# Minibinder interface with a cupin type-1 domain-containing protein

The target was a cupin type-1 domain-containing protein from Opisthokonta, possibly a single domain of it: MLEQEPIKFAGGEVRIADTKNFPISQSVAAAHVLINPHGLRTMHWHPNASEWSYFIRGKARVTIFASNGTARTFNYQAGDIGIVPRNMAHFVENIGDEPIEMLEVFRASKFQDFSLEQWLAQTPQTMVVEHLNLDGGNAKRFLDSISKKKVPVKPGRRSSFSL

The starting design was a 76-residue minibinder: DPLSFLSEIDKLVYKAQVILLKRLSKRNPDYKEILDKLLNIKSKKEFVKVLEDFFDLREEAMENGEEIPPAIKKND

This is the structural model for those sequences.
């Protein structure tokens, strides 16, 4: 039974152990993460913090973006360990019909993500349009869809490319 | 309970860290020294120090080009 209260999202939940509730741990933080079936642990990175993950339950597909600009994808299941070097962006897909249960452990004082959606939301809208070659109604529709909230876990949508 | 000084999340991390270090020490004995420290912790401070030592060793390995990006499968 875990002591921390979960932070709940439509796609799952997160329980955090960092400096807020474990003050001696100024250099290491941990999270217990649940990802609903076909859900998504959203694309993010941890500046200057390495991460290792242990998959307790479920089937995961993890994509990691290396510093040379390439992406590599790995499948994991219960008992597997994933390691993400510092500064490498990554995301976790639940490719199964059962929840993913996993631990994330960081060399950092706080559990915090710097995410793709956060990056887009902070980018001036004209620069988003310029970088993505958006035009007309497509630009407005895309900009309106950018989430202003941090959502580390999203539900599955089966048609993942319709945004 | 020899780990009563750890929270429940910390105990899950401890168990996962033992598994990780056992698998890594099969390939690299430097992780064996860290595993031995982990198995003998007597306080939260010692637990955190072991986690820091693990990350420091991982950082050195990455700077030397050894495991980028690594995946450690149960059956590897």

The site was mostly a face of the target's β-strands, including W52, Y54, I81, I83, L103 and V105, bordered by loops and the target's N-terminus. The binder laid helices 1 and 3 against this face, and its C-terminal loop ran alongside target I81. Each trial was made on the best design so far, called the parent, and compared with it.

All structures and binding effects here came from prediction, so they are plausible estimates and none was measured.

## Helices 1 and 3 on the strand face

Trial 1 combined V13->L in helix 1 with E52->R in helix 3, and the mutant was predicted to bind far less avidly than the parent. Binder V13 had rested on target W52 and V105, while binder E52 had hydrogen-bonded to target S27 and lain against R107. The variant could not be placed on the target with confidence. Leucine may have crowded the strand face, or arginine may have been repelled by target R107, but the two effects could not be separated.

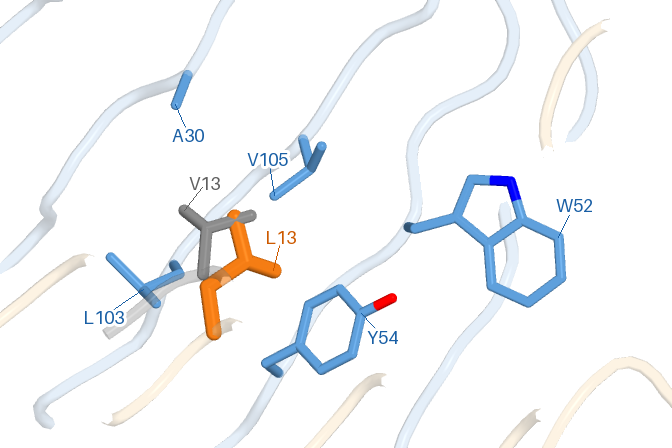
V13->L near target W52, Y54, L103 and V105, with the old side chain in gray, the new one in orange and target residues in blue. Each close-up shows one of several predicted models, with close polar atoms joined by dashes; the text goes by what most predictions agree on, which may be fewer bonds.

With F55->Y in place in trial 2, the target was engaged far worse in the model than by the parent. From helix 3, binder F55 had touched target S50, W52, V105, F106 and R107. Tyrosine kept W52, V105 and R107 but lost S50 and F106, and binder V13 came off target W52. Tyrosine adds only a hydroxyl, so the pocket probably had neither room nor a suitable partner for a polar group at the tip of the ring.

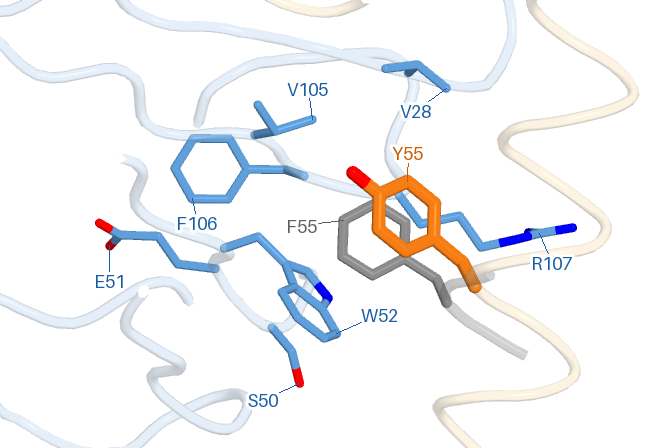
F55->Y among target S50, W52, V105, F106 and R107.

Trial 3 tried K44->Q in helix 3, and predicted binding held steady. Glutamine lay against target F22 as lysine had. That contact seemed to need a stretch of side chain beside the aromatic ring, with no requirement for a positive charge. The starting design remained the parent.

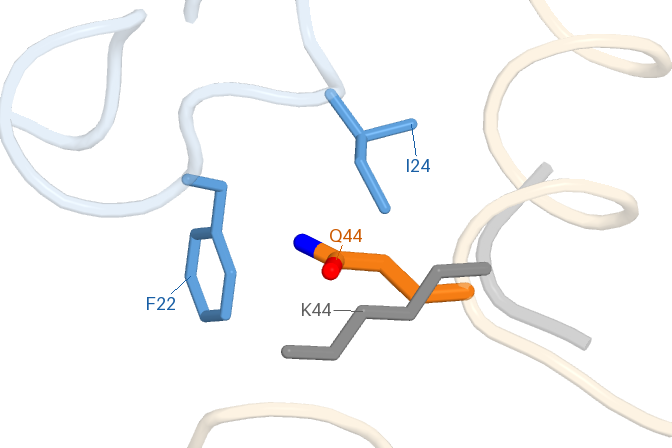
K44->Q beside target F22 and I24.

## The middle of helix 1 and the C-terminal loop

Computationally, the binder carrying A16->D and L20->A in trial 4 bound very unfavorably compared with the parent. In helix 1, A16 had sat against target W52 and Y54, and L20 against target W52 and I81. No reliable binding pose emerged for the variant. Aspartate would bring a charge into an aromatic patch and alanine would remove much of a hydrophobic contact, so either could have been responsible.

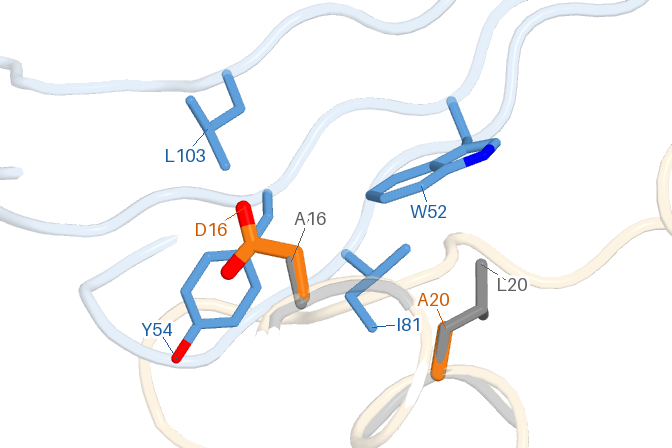
A16->D and L20->A laid onto the parent's pose, with target W52, Y54, I81 and L103.

The I68->V mutant of trial 5 was expected to bind about as well as the parent. Binder I68, in the C-terminal loop, had only grazed target R72 and M88, and valine made no lasting contact. Shortening so marginal a side chain apparently cost little, and the parent was kept.

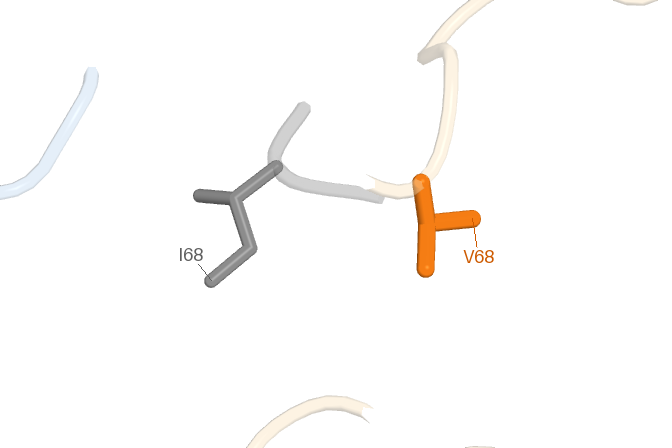
I68->V, with the old binder laid onto the new pose and no target residue near enough to draw.

With A16->V alone in trial 6, modelled engagement of the target was far worse than the parent's. Valine still touched target W52 and Y54, but further along the helix binder E8 lost target M1 and binder I9 lost target R15. The branched side chain may have fitted poorly against the rings and nudged the helix, and valine also favors helices less than alanine does. Being hydrophobic was evidently not enough at this position.

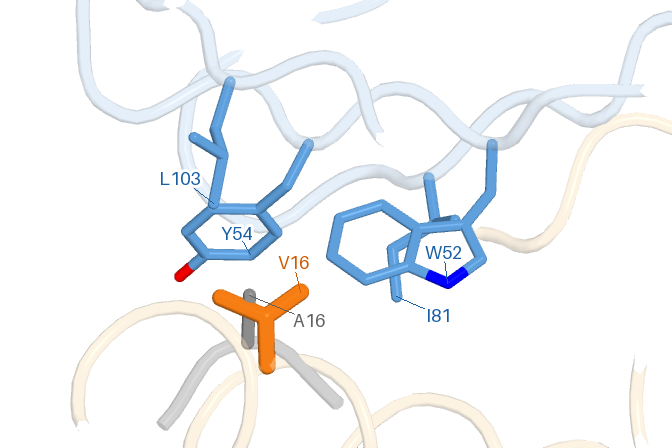
A16->V against target W52 and Y54, with I81 and L103 nearby.

Trial 7 tried A71->M in the C-terminal loop, and binding was essentially unchanged, per the model. Alanine had touched target Y76, and methionine reached target F74 as well. The loop seemed to have room for a longer side chain, but the added contact brought no clear benefit and the substitution was not kept.

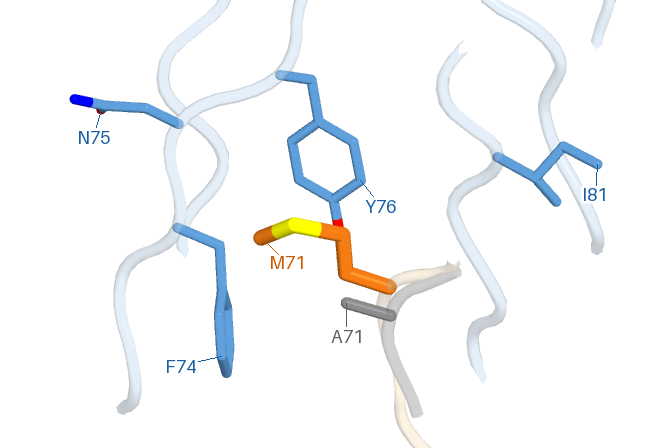
A71->M beside target F74, N75, Y76 and I81.

In trial 8, the binder carrying Q17->F in helix 1 was computed to bind comparably to the parent. Glutamine had lain against target W52 and hydrogen-bonded to it, whereas phenylalanine touched target V105. Binder V13 and A16 also lost W52, while binder R58 gained it and binder E67 formed hydrogen bonds with target S67. Gains and losses may have cancelled, and the glutamine's hydrogen bond appeared dispensable. The parent stayed.

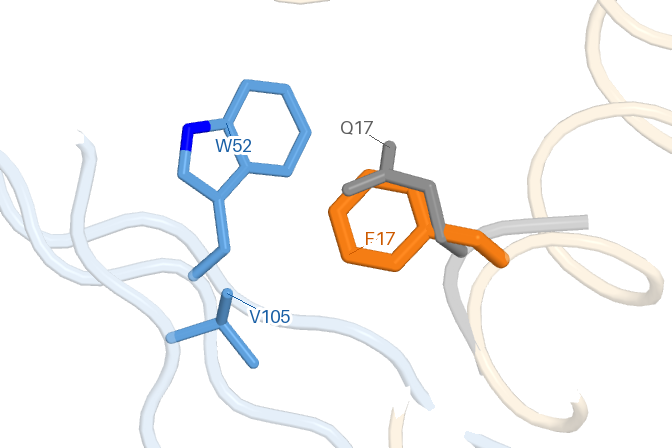
Q17->F with target W52 and V105.

The L20->M mutant of trial 9 was predicted to bind much as the parent did. Methionine covered target W52 and I81, just as leucine had. A flexible hydrophobic side chain of similar size seemed to serve equally well, and leucine was retained.

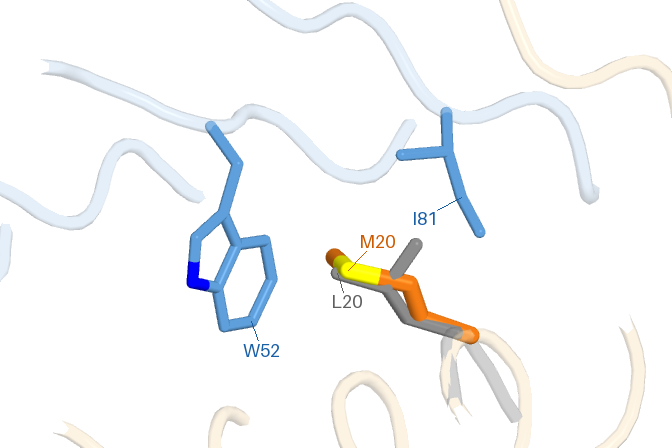
L20->M against target W52 and I81.

With S7->A and V13->D in place in trial 10, the target was engaged far worse than by the parent, according to the prediction. Binder S7, just ahead of helix 1, had only brushed target E3 and Q4, whereas V13 had lain on target W52 and V105. The model found no convincing placement for the variant. Burying a carboxylate against those nonpolar side chains was the likelier cause, although neither substitution was tested alone.

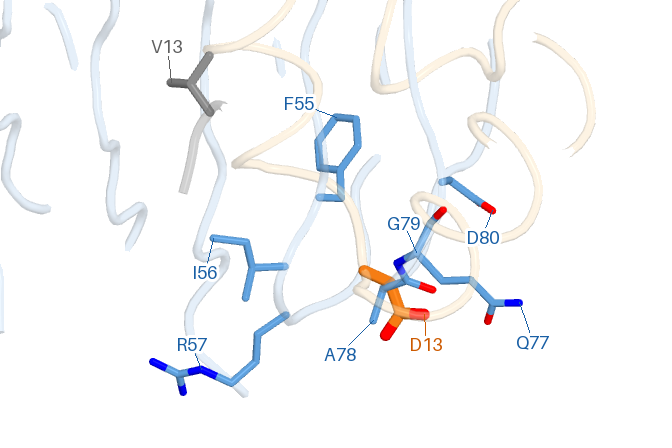
V13->D with the variant laid onto the parent's pose, shown with target residues F55, I56, R57 and Q77 to D80.

Trial 11 tried S7->G with I72->V, and modelled binding stayed level. Glycine, like serine, barely reached the target. Binder I72 had formed a backbone-to-backbone hydrogen bond with target I81 and rested its side chain on target I83. Valine preserved the hydrogen bond and leaned on I81 instead. Both residues are β-branched and suit an extended backbone, which may explain the tolerance. Neither substitution was carried forward.

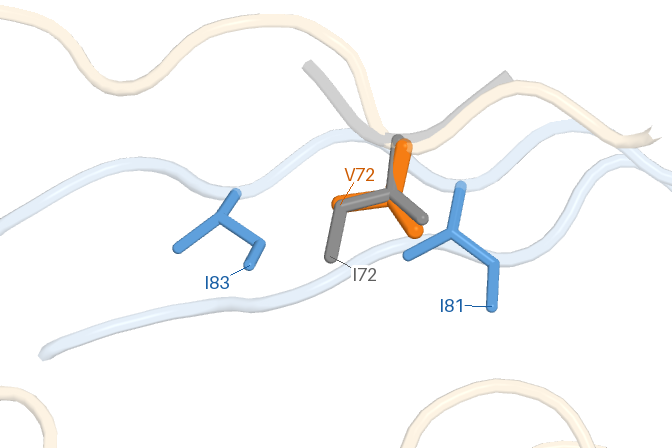
I72->V alongside target I81 and I83.

## Edges of the strand face

Computationally, the binder carrying I19->E in trial 12 bound favorably compared with the parent. Binder I19, in helix 1, had touched target Y54. Glutamate gave up that contact and only skimmed target I81, so the contacts did not explain the gain. One possibility was that the position lay exposed enough to suit a charged, helix-friendly residue. This variant became the parent.

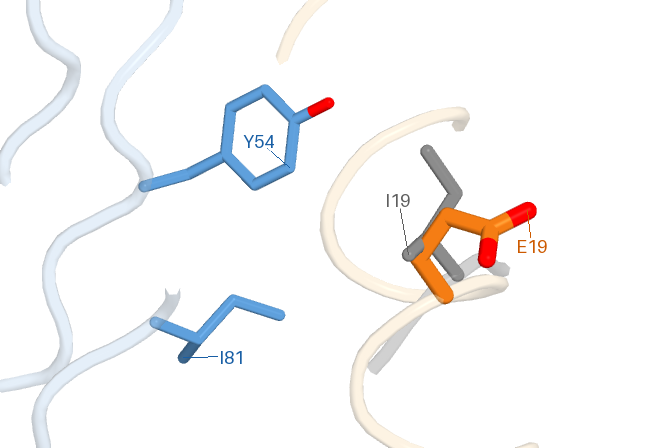
I19->E near target Y54 and I81.

The S7->L and K73->D mutant of trial 13 was expected to bind far less avidly than the new parent. Leucine settled against target F22, which serine had hardly reached. In the C-terminal loop, binder K73 had made a salt bridge with target D80 and a hydrogen bond to the backbone of target N75, and aspartate kept neither. Reversing the charge beside D80 was a plausible cause of the drop, but a contribution from leucine could not be excluded.

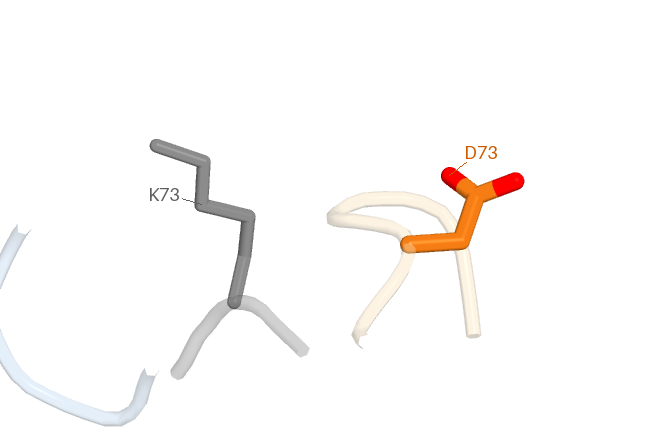
K73->D, with the old binder laid onto the new pose and no target residue within drawing range.

With E59->S in place in trial 14, predicted engagement was worse than the parent's. Binder E59, in helix 3, had formed a salt bridge with target R86. Serine, short and uncharged, had no stable contact with the target, and binder F55 lost target S50. This single substitution suggested that the charge pair helped hold that end of the helix, so E59 stayed.

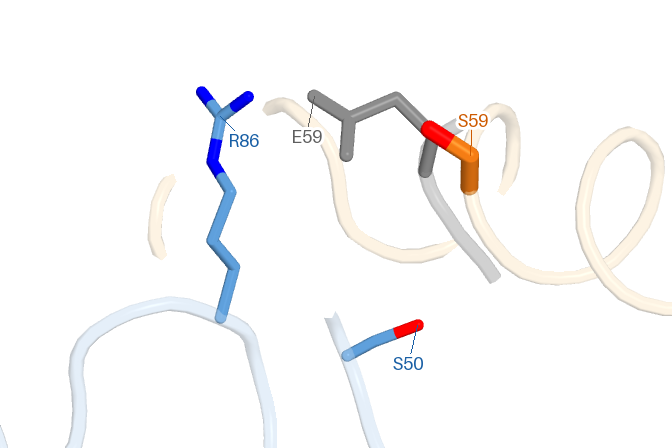
E59->S with target S50 and R86.

Trial 15 tried D10->E in helix 1, and computed binding held steady. Aspartate had been at the limit of contact with target F22 and I24, and the longer glutamate lay against F22. Keeping the charge while adding a methylene seemed to matter little at this edge, and the parent was unchanged.

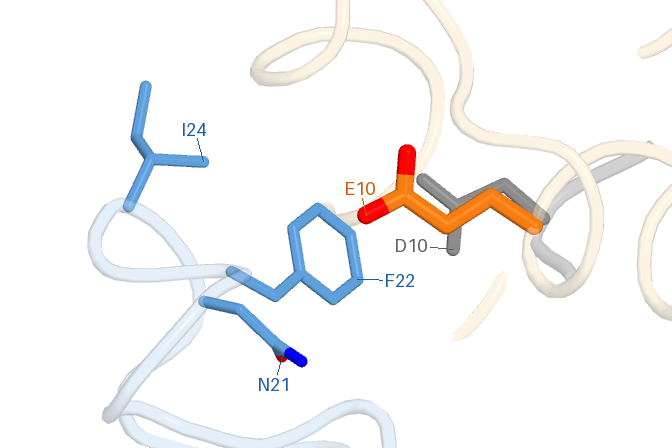
D10->E beside target N21, F22 and I24.

## Helix 1 from the aromatic patch to the target's N-terminus

In trial 16, the binder carrying L12->K and L20->F was modelled to bind very unfavorably compared with the parent. Binder L12 had rested on target L103, whereas lysine touched target I56 and formed a salt bridge with target E101. At position 20, phenylalanine kept target I81 but lost W52. The pose shifted, with binder V13 and A16 also leaving W52 and binder Q17 moving its hydrogen bond to target Y54. The new salt bridge apparently could not offset the disturbance around W52, which either substitution might have caused.

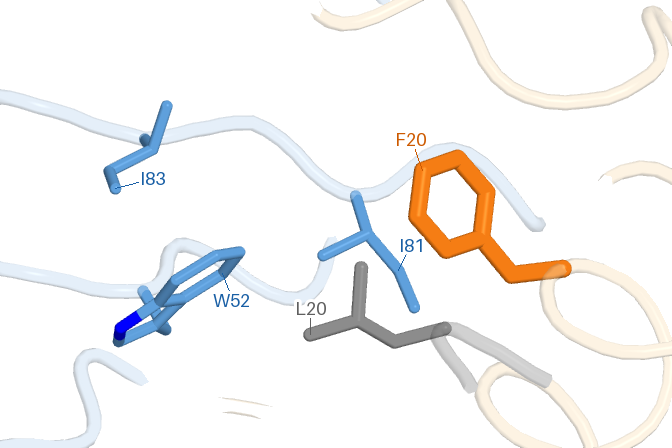
L20->F with target W52, I81 and I83.

The A16->E and E52->N mutant of trial 17 was predicted to bind less avidly than the parent. Glutamate at binder position 16 touched target Y54 and I56, where alanine had touched W52 and Y54. Asparagine at binder position 52 hydrogen-bonded to target R107 in place of S27. The pose shifted, and binder V13 and Q17 lost target W52. The drop was smaller than with the other replacements of A16, perhaps because the flexible glutamate could turn aside, but its share could not be separated from that of E52->N.

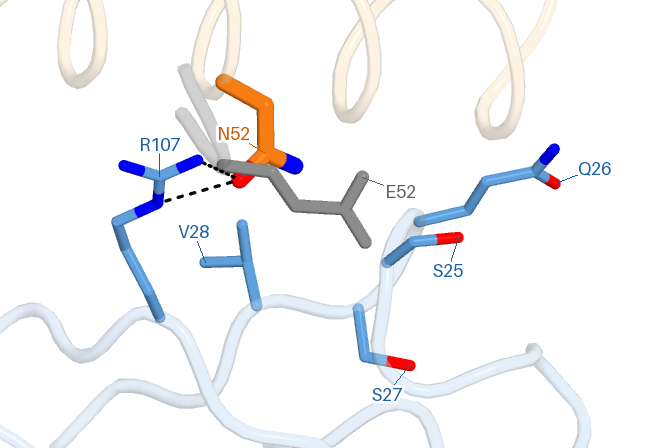
E52->N near target S25, Q26, S27, V28 and R107.

With E8->D and I9->F in place in trial 18, the target was engaged better in the model than by the parent. At the start of helix 1, the parent's E8 had no persistent target contact and its I9 touched only target A17. Phenylalanine reached target L2, Q4, R15, A17, A30, A31 and H32, while aspartate touched target M1. Both made backbone hydrogen bonds with target E3, although the aspartate also sat near that residue's like charge. Binder L12 gained target L2 and I56, and binder Q17 lost its hydrogen bond to target W52. The ring plausibly filled a hollow between the target's N-terminus and its strands, but neither substitution was isolated. Both were kept.

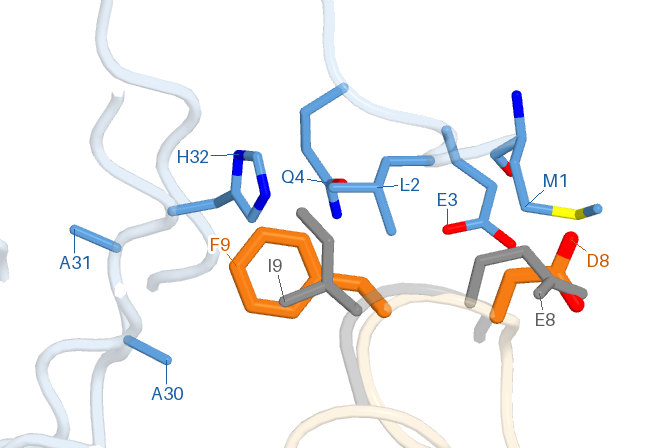
I9->F and E8->D with target M1 to Q4 and A30 to H32.

## The whole interface

The best design overall came from trial 18 and carried E8->D, I9->F and I19->E. It was predicted to bind far better than the starting design, with a confidently modelled interface.

Its sequence was: DPLSFLSDFDKLVYKAQVELLKRLSKRNPDYKEILDKLLNIKSKKEFVKVLEDFFDLREEAMENGEEIPPAIKKND

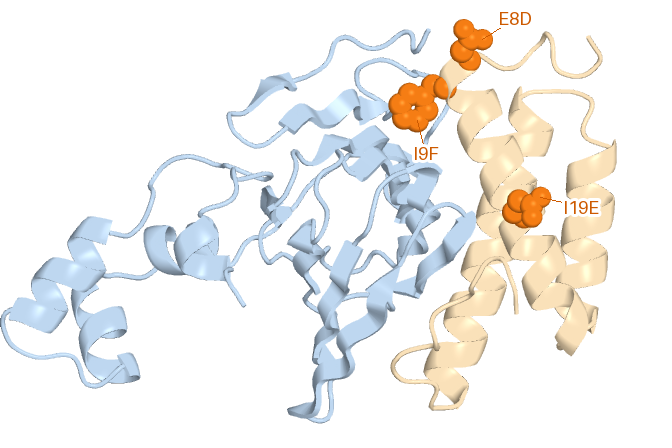
The whole final complex, with the target in pale blue, the binder in pale orange and side chains that differ from the start as orange spheres.

The predictions favored a closely fitted, nonpolar core around target W52, Y54, L103 and V105. On the binder, that meant phenylalanine at 55, alanine at 16 and a medium-sized hydrophobic residue, leucine or methionine, at 20. Tyrosine at 55 and valine at 16 were each heavily penalized alone. L12 and V13 also looked worth preserving, though they were changed only in pairs of substitutions. Toward the target's N-terminus, the model preferred an aromatic ring at binder position 9 together with aspartate at 8.

Around that core, the predictions favored an acidic residue at binder 59 facing target R86, glutamate at binder 19 and, less certainly, lysine at binder 73 facing target D80. Binder positions 10, 17, 44, 68 and 71 tolerated the replacements tried, as did 72 with its backbone bond to target I81 intact. The changes to avoid, on this computed evidence, were added bulk or charge in the core, lost charge pairs at the rim and shifts that drew helix 1 away from target W52.